# A minibinder for the helix and strands of a VOC domain

The site on this actinomycete VOC domain-containing protein sets a helix beside beta strands, mixing hydrophobic side chains with acids and polar backbone groups. A binder has to cover the greasy surface while offering partners to the polar groups it takes out of water.

Target sequence: MASPLISDIAHSGLTVADLDDALVLWCSGLGFVLERTFTLDAEVTAATTGVRGAVIHAATVTLGPHRVELLQYDPPRLLESAGSPAQVGMVHIALTVSDLDRVLELCARHGWRPVGTPHRMKGGARAGTRIIYLEGALGGFLELIAPPQLP

Starting minibinder, 78 residues: SSNGPYDVERVKKKVLRLAAEAALAQLTNPEDKAITEQAIAILSKGGDEDDNLEDKQEGFRLYLEVVARVRAREAAAQ

In silico complex, binder last:
């Protein structure tokens, strides 16, 4: 068989303000496995990202087959506000959670606030599923999806 | 600067310890647990503010050995 043009989704990237704080949330709090840490110097960073004058400190964390790459730019490039999930080009990571209230509390300690009250889906195969977006205090979005408990 | 796969200089030793402790809580294999406990012991040396690089490198190496063992076992079970 011919090799596919795209062989895998290697990771989802999330730029964070503080890598240590993010690792506490994602590993100690959310149960992801720390896989790797690395640093990209300013030359490599500029060549690969177009961002000049910064170093990247990064880590990958995994849950099952899924990998998230957490990146801290030094110096940081902070937004004045989180922006909107409706802005063209905006991306987010969605997490399936077993205890929505617990995850909301954990994320809030690390600067992730819900954009409103979680919505409970009605009818059909998704009845009872609760969904909410989180916005980061320093930018970005996560989505939490809490399915109903299985019988 | 370092671009190696085990460049832990930027990450605090305490954070590596917390990550290993979270992993330990999820492990069931006795050898995996023992190796992870050894990693945690190394990453606990000198108290919460200690950030000795040699400790971070050795502790993280042991931790990654466990990650590799778990992945190999999962691959064999598929």
């Amino acid at each position: 068989m011919a090799s596919p043009l795209i062989s895998d989704i290697a990771h989802s990237g999330l730029t964070v303000a503080d890598l240590d704080d993010a690792l506490v949330l994602w590993c100690s709090g959310l149960g992801f496995v720390l896989e790797r840490t690395f640093t990209l110097d300013a030359e490599v960073t500029a060549a690969t990202t177009g961002v000049r004058g910064a170093v990247i400190h990064a880590a990958t964390v995994t849950l099952g087959p899924h990998r998230v790459e957490l990146l801290q730019y030094d110096p940081p490039r902070l937004l004045e506000s989180a922006g909107s999930p409706a802005q063209v080009g905006m991306v987010h990571i969605a997490l399936t959670v077993s205890d929505l209230d617990r995850v909301l509390e954990l994320c809030a300690r690390h600067g992730w606030r819900p954009v409103g009250t979680p919505h409970r889906m009605k009818g059909g195969a998704r009845a009872g599923t609760r969904i909410i977006y989180l916005e980061g205090a320093l930018g970005g979005f996560l989505e939490l999806i809490a399915p109903p408990q299985l019988p | 600067s370092s671009n190696g796969p085990y460049d832990v200089e930027r990450v605090k030793k305490k954070v590596l310890r917390l990550a290993a402790e979270a992993a330990l809580a999820q492990l069931t294999n006795p050898e995996d647990k023992a190796i992870t406990e050894q990693a945690i012991a190394i990453l606990s040396k000198g108290g919460d503010e200690d950030d000795n690089l040699e400790d971070k490198q050795e502790g993280f190496r042991l931790y990654l050995e466990v990650v590799a063992r778990v992945r190999a076992r999962e691959a064999a079970a598929q």

All structures and effects described here come from computational prediction, with nothing measured in a lab.

The starting binder meets the target with its N-terminal loop, helix 1 and helix 3. Each round mutates the running best, and its mutations carry forward only if the variant takes that place.

## The binder's helices

Round 1. Introduced into the running best, F60R produces a large predicted loss in binding. Binder F60, on helix 3, lies against target L34 and T37, whereas the arginine variant cannot be placed on the target with confidence. Burying a charge against this largely nonpolar patch is probably costly.

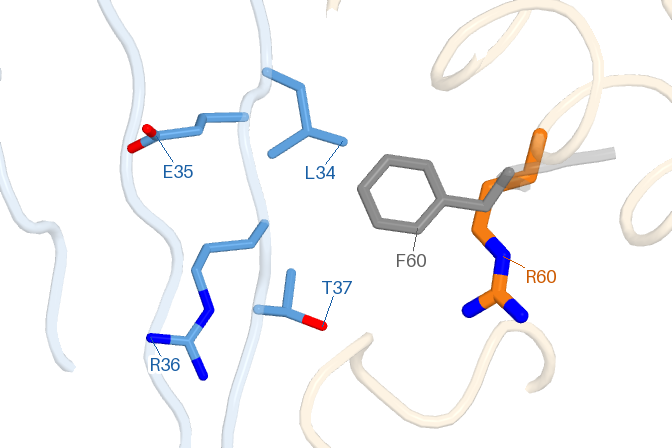
F60R beside target L34, E35, R36 and T37, with the old side chain gray, the new one orange and target residues blue. The close-ups each come from a single predicted structure, whose polar contacts are dashed; the text goes by what most predictions agree on, which may be fewer bonds.

Round 2. With A25P installed, the design is predicted to be a roughly equivalent binder. Neither residue at this helix 1 position holds a contact with the target. Proline usually strains a helix, but no clear penalty appears, and the running best keeps alanine.

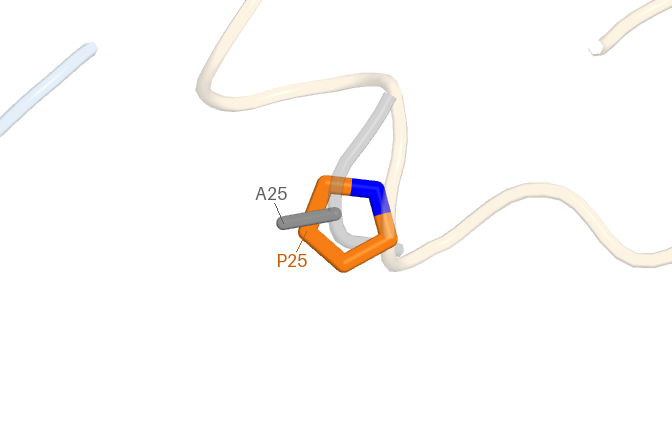
A25P, with no target residue near enough to draw.

Round 3. Carrying Q57E, the binder is expected to attach more firmly, and it becomes the running best. This helix 3 position makes no consistent target contact before or after. Elsewhere, binder A19 loses its packing against target C27 and L34, and binder Q26 its hydrogen bond to the backbone of target G31. The contacts do not explain the gain.

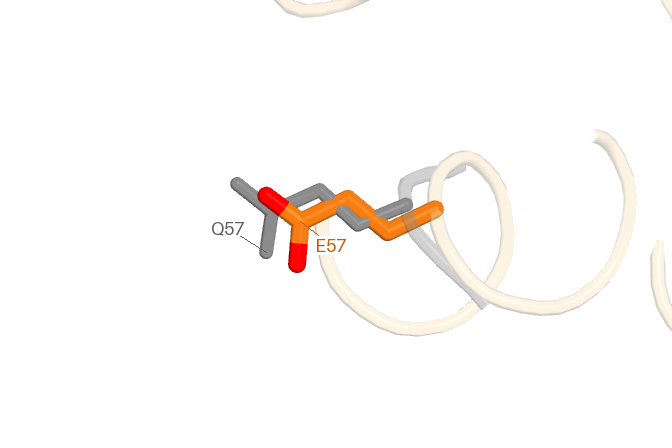
Q57E, with no target residue within drawing range.

Round 4. L62I leaves the binder holding the target more tightly in the prediction, and it is kept. Neither isomer engages the target from this spot on helix 3, but the contacts of binder A19 and Q26 return. The branched side chain may subtly alter how the helices sit together.

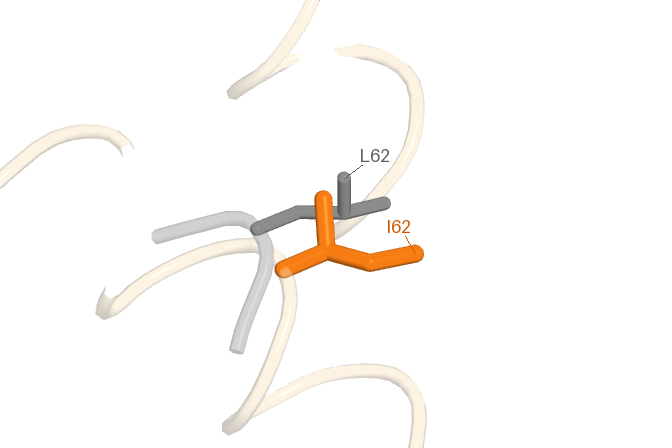
L62I, shown without target residues because none lies close by.

## The loop and helices along the target's strands

Round 5. For the variant with D7Q and R71Q, the computed verdict is an improved binder, and both mutations carry forward. In the binder's loop, Q7 keeps a backbone hydrogen bond to target T37 and adds a bond to the backbone of target T39. It gives up the aspartate's backbone pairing with target T37 and its packing against target F38.

On helix 3, binder R71 forms a salt bridge with target E35 but sits near the positive target R67. Glutamine hydrogen bonds to the same acid without that repulsion. This may help, though the credit cannot be divided between the mutations.

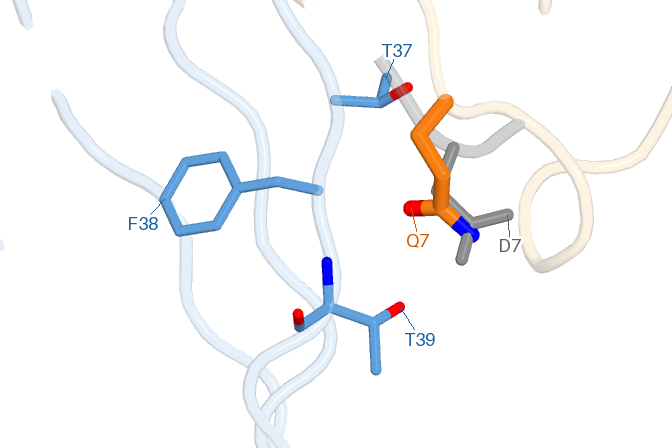
D7Q beside target T37, F38 and T39.

Round 6. Following Q7Y and R10T, predicted binding is reduced. Binder Y7 retains the backbone bond to target T37 and rests against target F38 and T39. Binder T10 still touches target H57 but lacks the arginine's hydrogen bond to it. Lost polar reach is a plausible cause, although the tyrosine could also contribute.

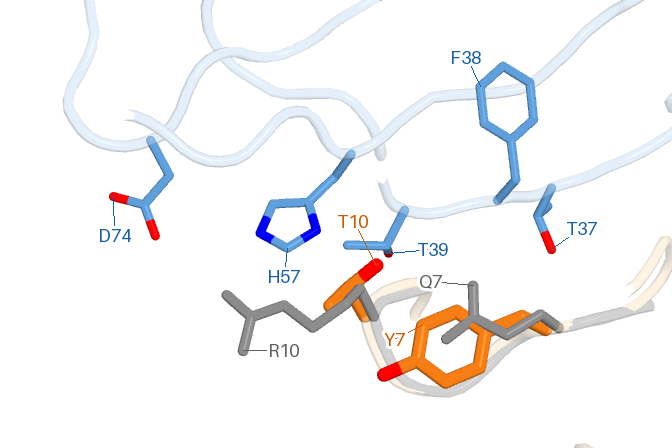
Q7Y and R10T with target T37, F38, T39, H57 and D74.

Round 7. Introduced together, A22S and F60Y produce a loss in modelled binding. Binder A22 only grazes target C27 and S28, while serine bonds to the C27 backbone. Binder Y60 stays against target L34 but trades packing on target T37 for hydrogen bonds to the backbone of target E35 and T37. Binder V67 also gains contact with target E35. The new bonds may not repay the cost of stripping water from the hydroxyls.

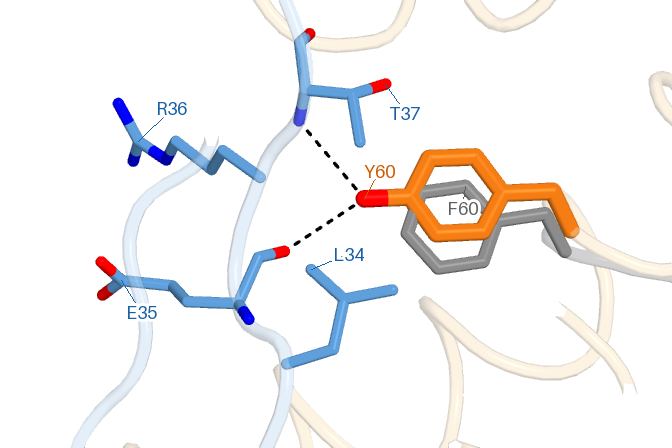
F60Y beside target L34, E35, R36 and T37.

Round 8. With K12R and Q71R installed, the binder is expected to prove about equivalent, so the running best stands. Binder R12 repeats the lysine's packing and backbone hydrogen bond with target D20, and binder P5 gains a backbone pairing with target T37. Binder R71 restores both the salt bridge to target E35 and the proximity to target R67, which may offset each other.

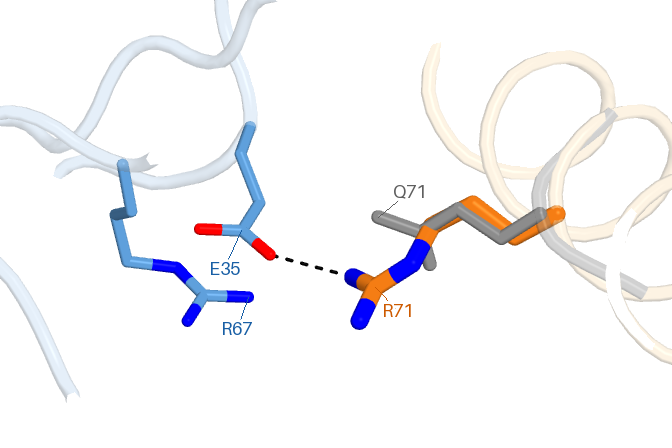
Q71R with target E35 and R67.

## The hydrophobic surface between helix and strand

Round 9. Carrying Q7D, A19L and I62L, the binder is predicted to attach far less firmly. No reliable bound arrangement emerges. Binder A19 normally sits against target C27 and L34, where leucine may be too bulky. However, the other mutations undo changes adopted earlier, so the cause is not isolated.

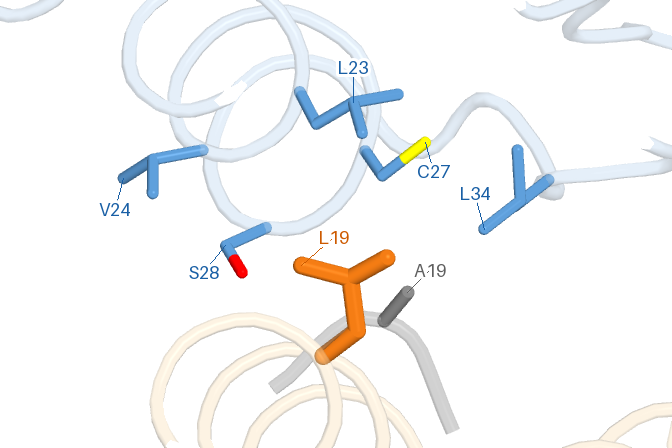
A19L among target L23, V24, C27, S28 and L34.

Round 10. Together, E9K, V11I and V66A leave the binder with tighter predicted binding, and all enter the running best. Binder V11 touches target L23, while the larger isoleucine also reaches target L19 and T37. Binder positions 9 and 66 have no lasting target contact in either form. Fuller hydrophobic packing is the likeliest explanation, though V11I is not tested alone.

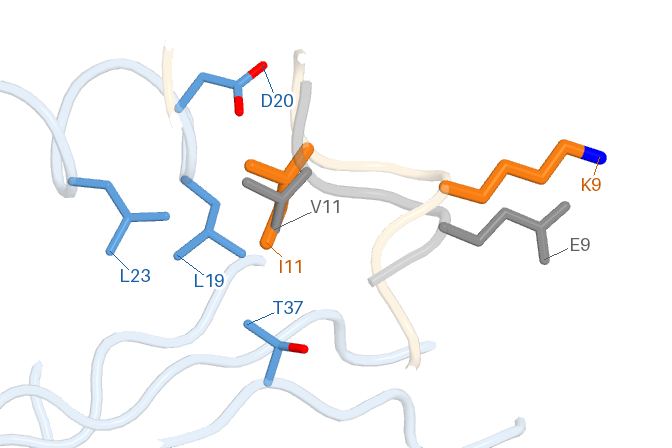
V11I and E9K with target L19, D20, L23 and T37.

Round 11. For the variant with A19Y, Q26Y and V67I, the computed verdict is a severely impaired binder. It has no trustworthy placement, so only the old contacts offer clues. Tyrosine may overfill the space by target C27 and L34, and replacing binder Q26 removes the amide that bonds to target G31. Binder V67 only brushes target V33 and L34 to begin with.

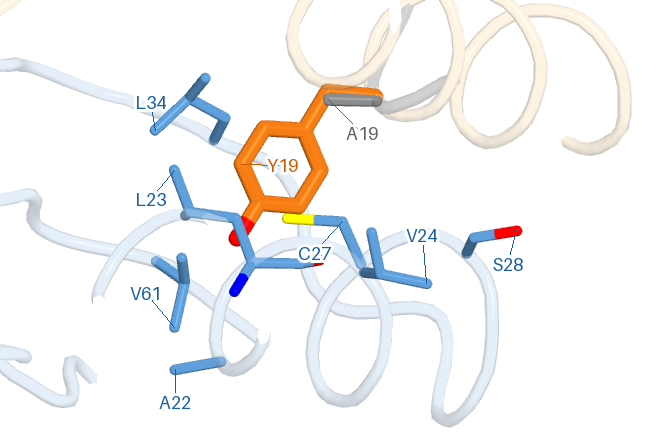
A19Y, overlaid on the earlier design's pose, with nearby target residues including L23, C27 and L34.

Round 12. Following F60H, modelled binding is reduced. Histidine keeps the contact with target L34 but loses that with target T37. Taken with the arginine and tyrosine variants, this suggests that the patch prefers a nonpolar ring spanning both residues.

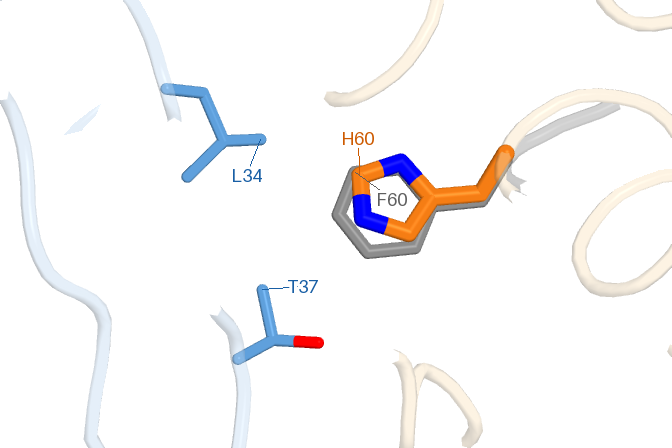
F60H beside target L34 and T37.

Round 13. Introduced into the running best, Y63W produces a large predicted loss in binding. Binder Y63, on helix 3, both leans on target L34 and hydrogen bonds to its backbone. Tryptophan keeps only the packing, and binder A19 also loses touch with that leucine. The tyrosine's size and hydroxyl position appear to suit this strand closely.

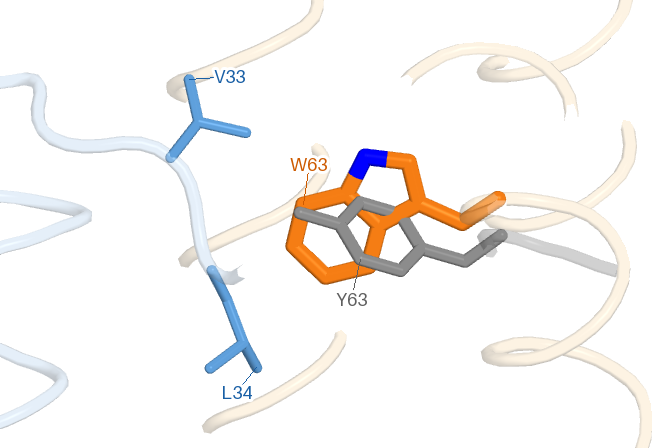
Y63W beside target V33 and L34.

## Along the target's helix

Round 14. With K12A installed, the design is predicted to bind about as well, and the running best keeps lysine. Alanine gives up the packing against target D20 but preserves the hydrogen bond to it. That bond comes from the binder's backbone, which probably explains the tolerance.

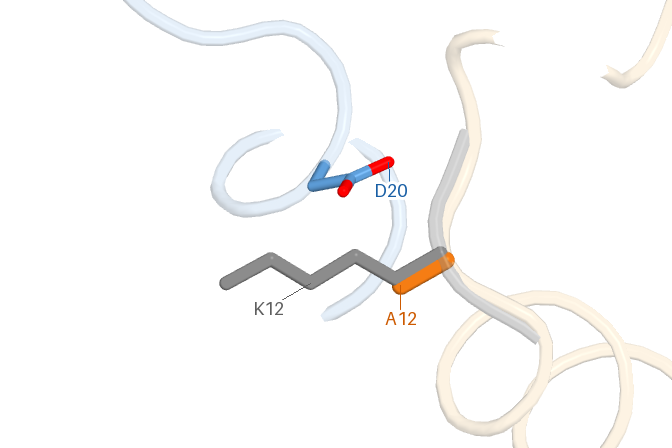
K12A beside target D20.

Round 15. Carrying V15K, the binder is expected to attach much less firmly. Binder V15, on helix 1, nestles against target D20, L23 and V24, and the lysine variant finds no convincing bound position. Despite the nearby acid, a long charged chain seems poorly suited to this compact, mostly hydrophobic space.

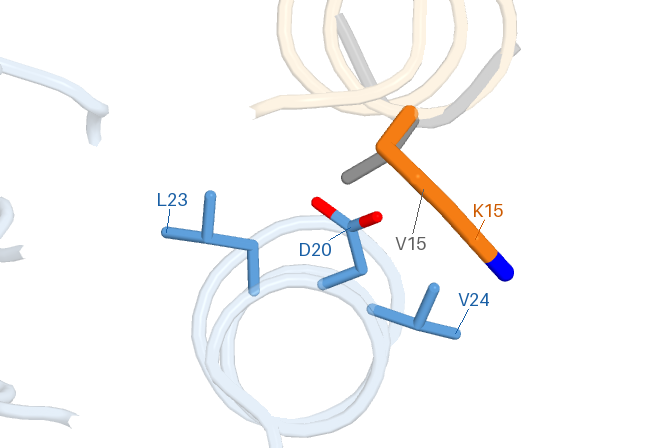
V15K with target D20, L23 and V24.

Round 16. In combination, V8T, K12W and A22H leave predicted binding far weaker. Binder position 8 still skims target T37, and binder W12 keeps the lysine's contacts with target D20. Binder H22 goes well beyond the alanine's light touch, bonding to the backbone of target C27 and pressing on target C27, S28 and G31. Binder V67 also meets target E35. These added contacts do not explain the loss, though crowding by histidine is possible.

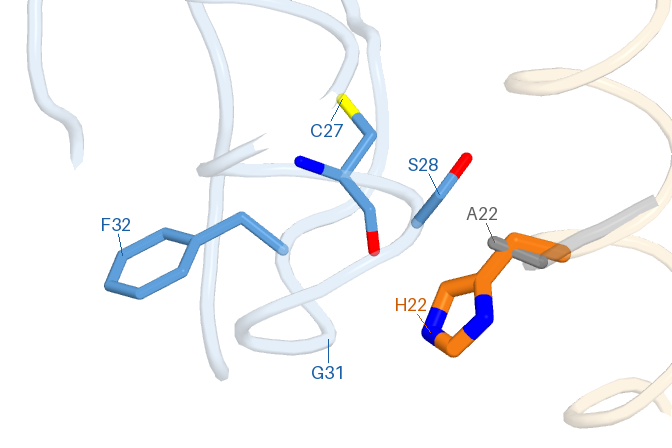
A22H beside target C27, S28, G31 and F32.

Round 17. For the variant with R10H and L16W, the computed verdict is an impaired binder. In the running best, binder R10 forms a salt bridge with target D20, bonds to target Q72 and lies against target H57. Histidine retains only the last of these. Binder L16 scarcely reaches target L34, whereas tryptophan covers target L34 and T37, and binder F60 loses its contact with that threonine. Either the lost polar links or competition between the rings could be responsible.

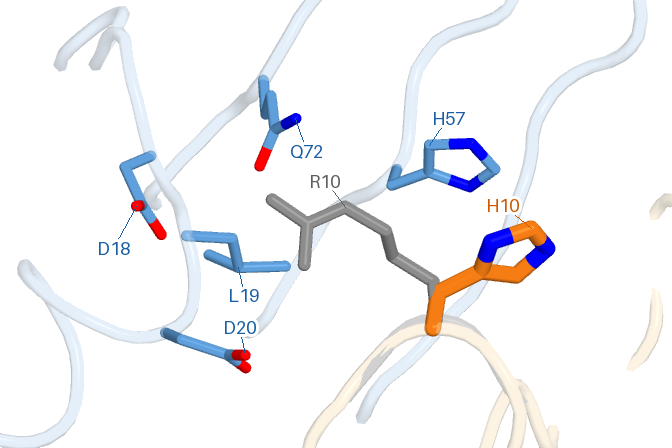
R10H with target D18, L19, D20, H57 and Q72.

Round 18. Following K12S, A19L and A68R, predicted binding is sharply reduced. Binder S12 swaps packing on target D20 for a side-chain hydrogen bond, binder L19 adds contact with target L23, and binder position 68 stays unengaged. Binder R10, L64 and V67 gain contacts with target D74, E35 and V33 respectively, but binder Q26 loses its bond to target G31. The leucine may wedge helix 1 out of place, consistent with rounds 9 and 11.

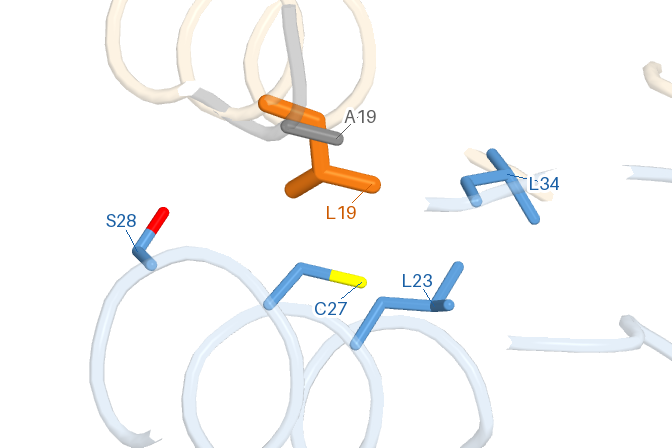
A19L beside target L23, C27, S28 and L34.

## The whole interface

The best design overall comes from round 10 and carries D7Q, E9K, V11I, Q57E, L62I, V66A and R71Q. It is predicted to bind far better than the start, with a confidently modelled interface.

Final sequence: SSNGPYQVKRIKKKVLRLAAEAALAQLTNPEDKAITEQAIAILSKGGDEDDNLEDKEEGFRIYLEAVARVQAREAAAQ

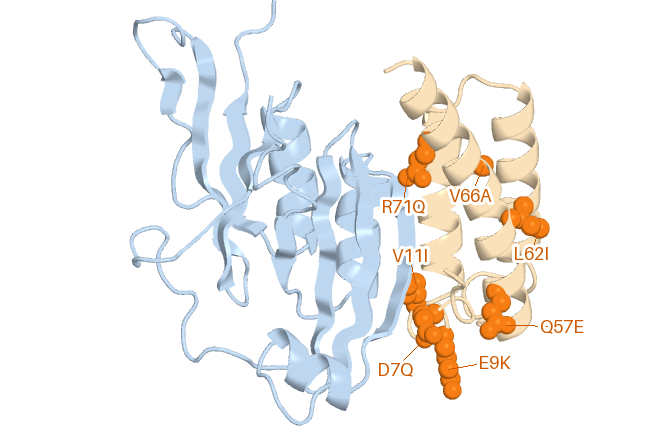
The final complex, with the target pale blue, the binder pale orange and side chains that differ from the start as orange spheres.

The predictions favor a closely fitted hydrophobic core. Binder I11 and V15 supply branched aliphatic side chains around target L23, while A19, F60 and Y63 surround target L34. Single mutations give the clearest support for valine at binder position 15, phenylalanine at 60 and tyrosine at 63. Alanine looks preferable at 19 and 22, although those positions change only alongside others.

Around that core, the models favor binder R10 reaching target D20 and Q72, and hydrogen bonds from binder Q7, Q26 and Q71 to target T37, G31 and E35 respectively. Binder position 12 seems to contribute mainly its backbone, and E57 and I62 are worth keeping despite their lack of steady target contact. The predictions argue against putting charge or polar substitutes in the core, adding bulk where helix 1 meets the target, and assuming that extra contacts mean tighter binding.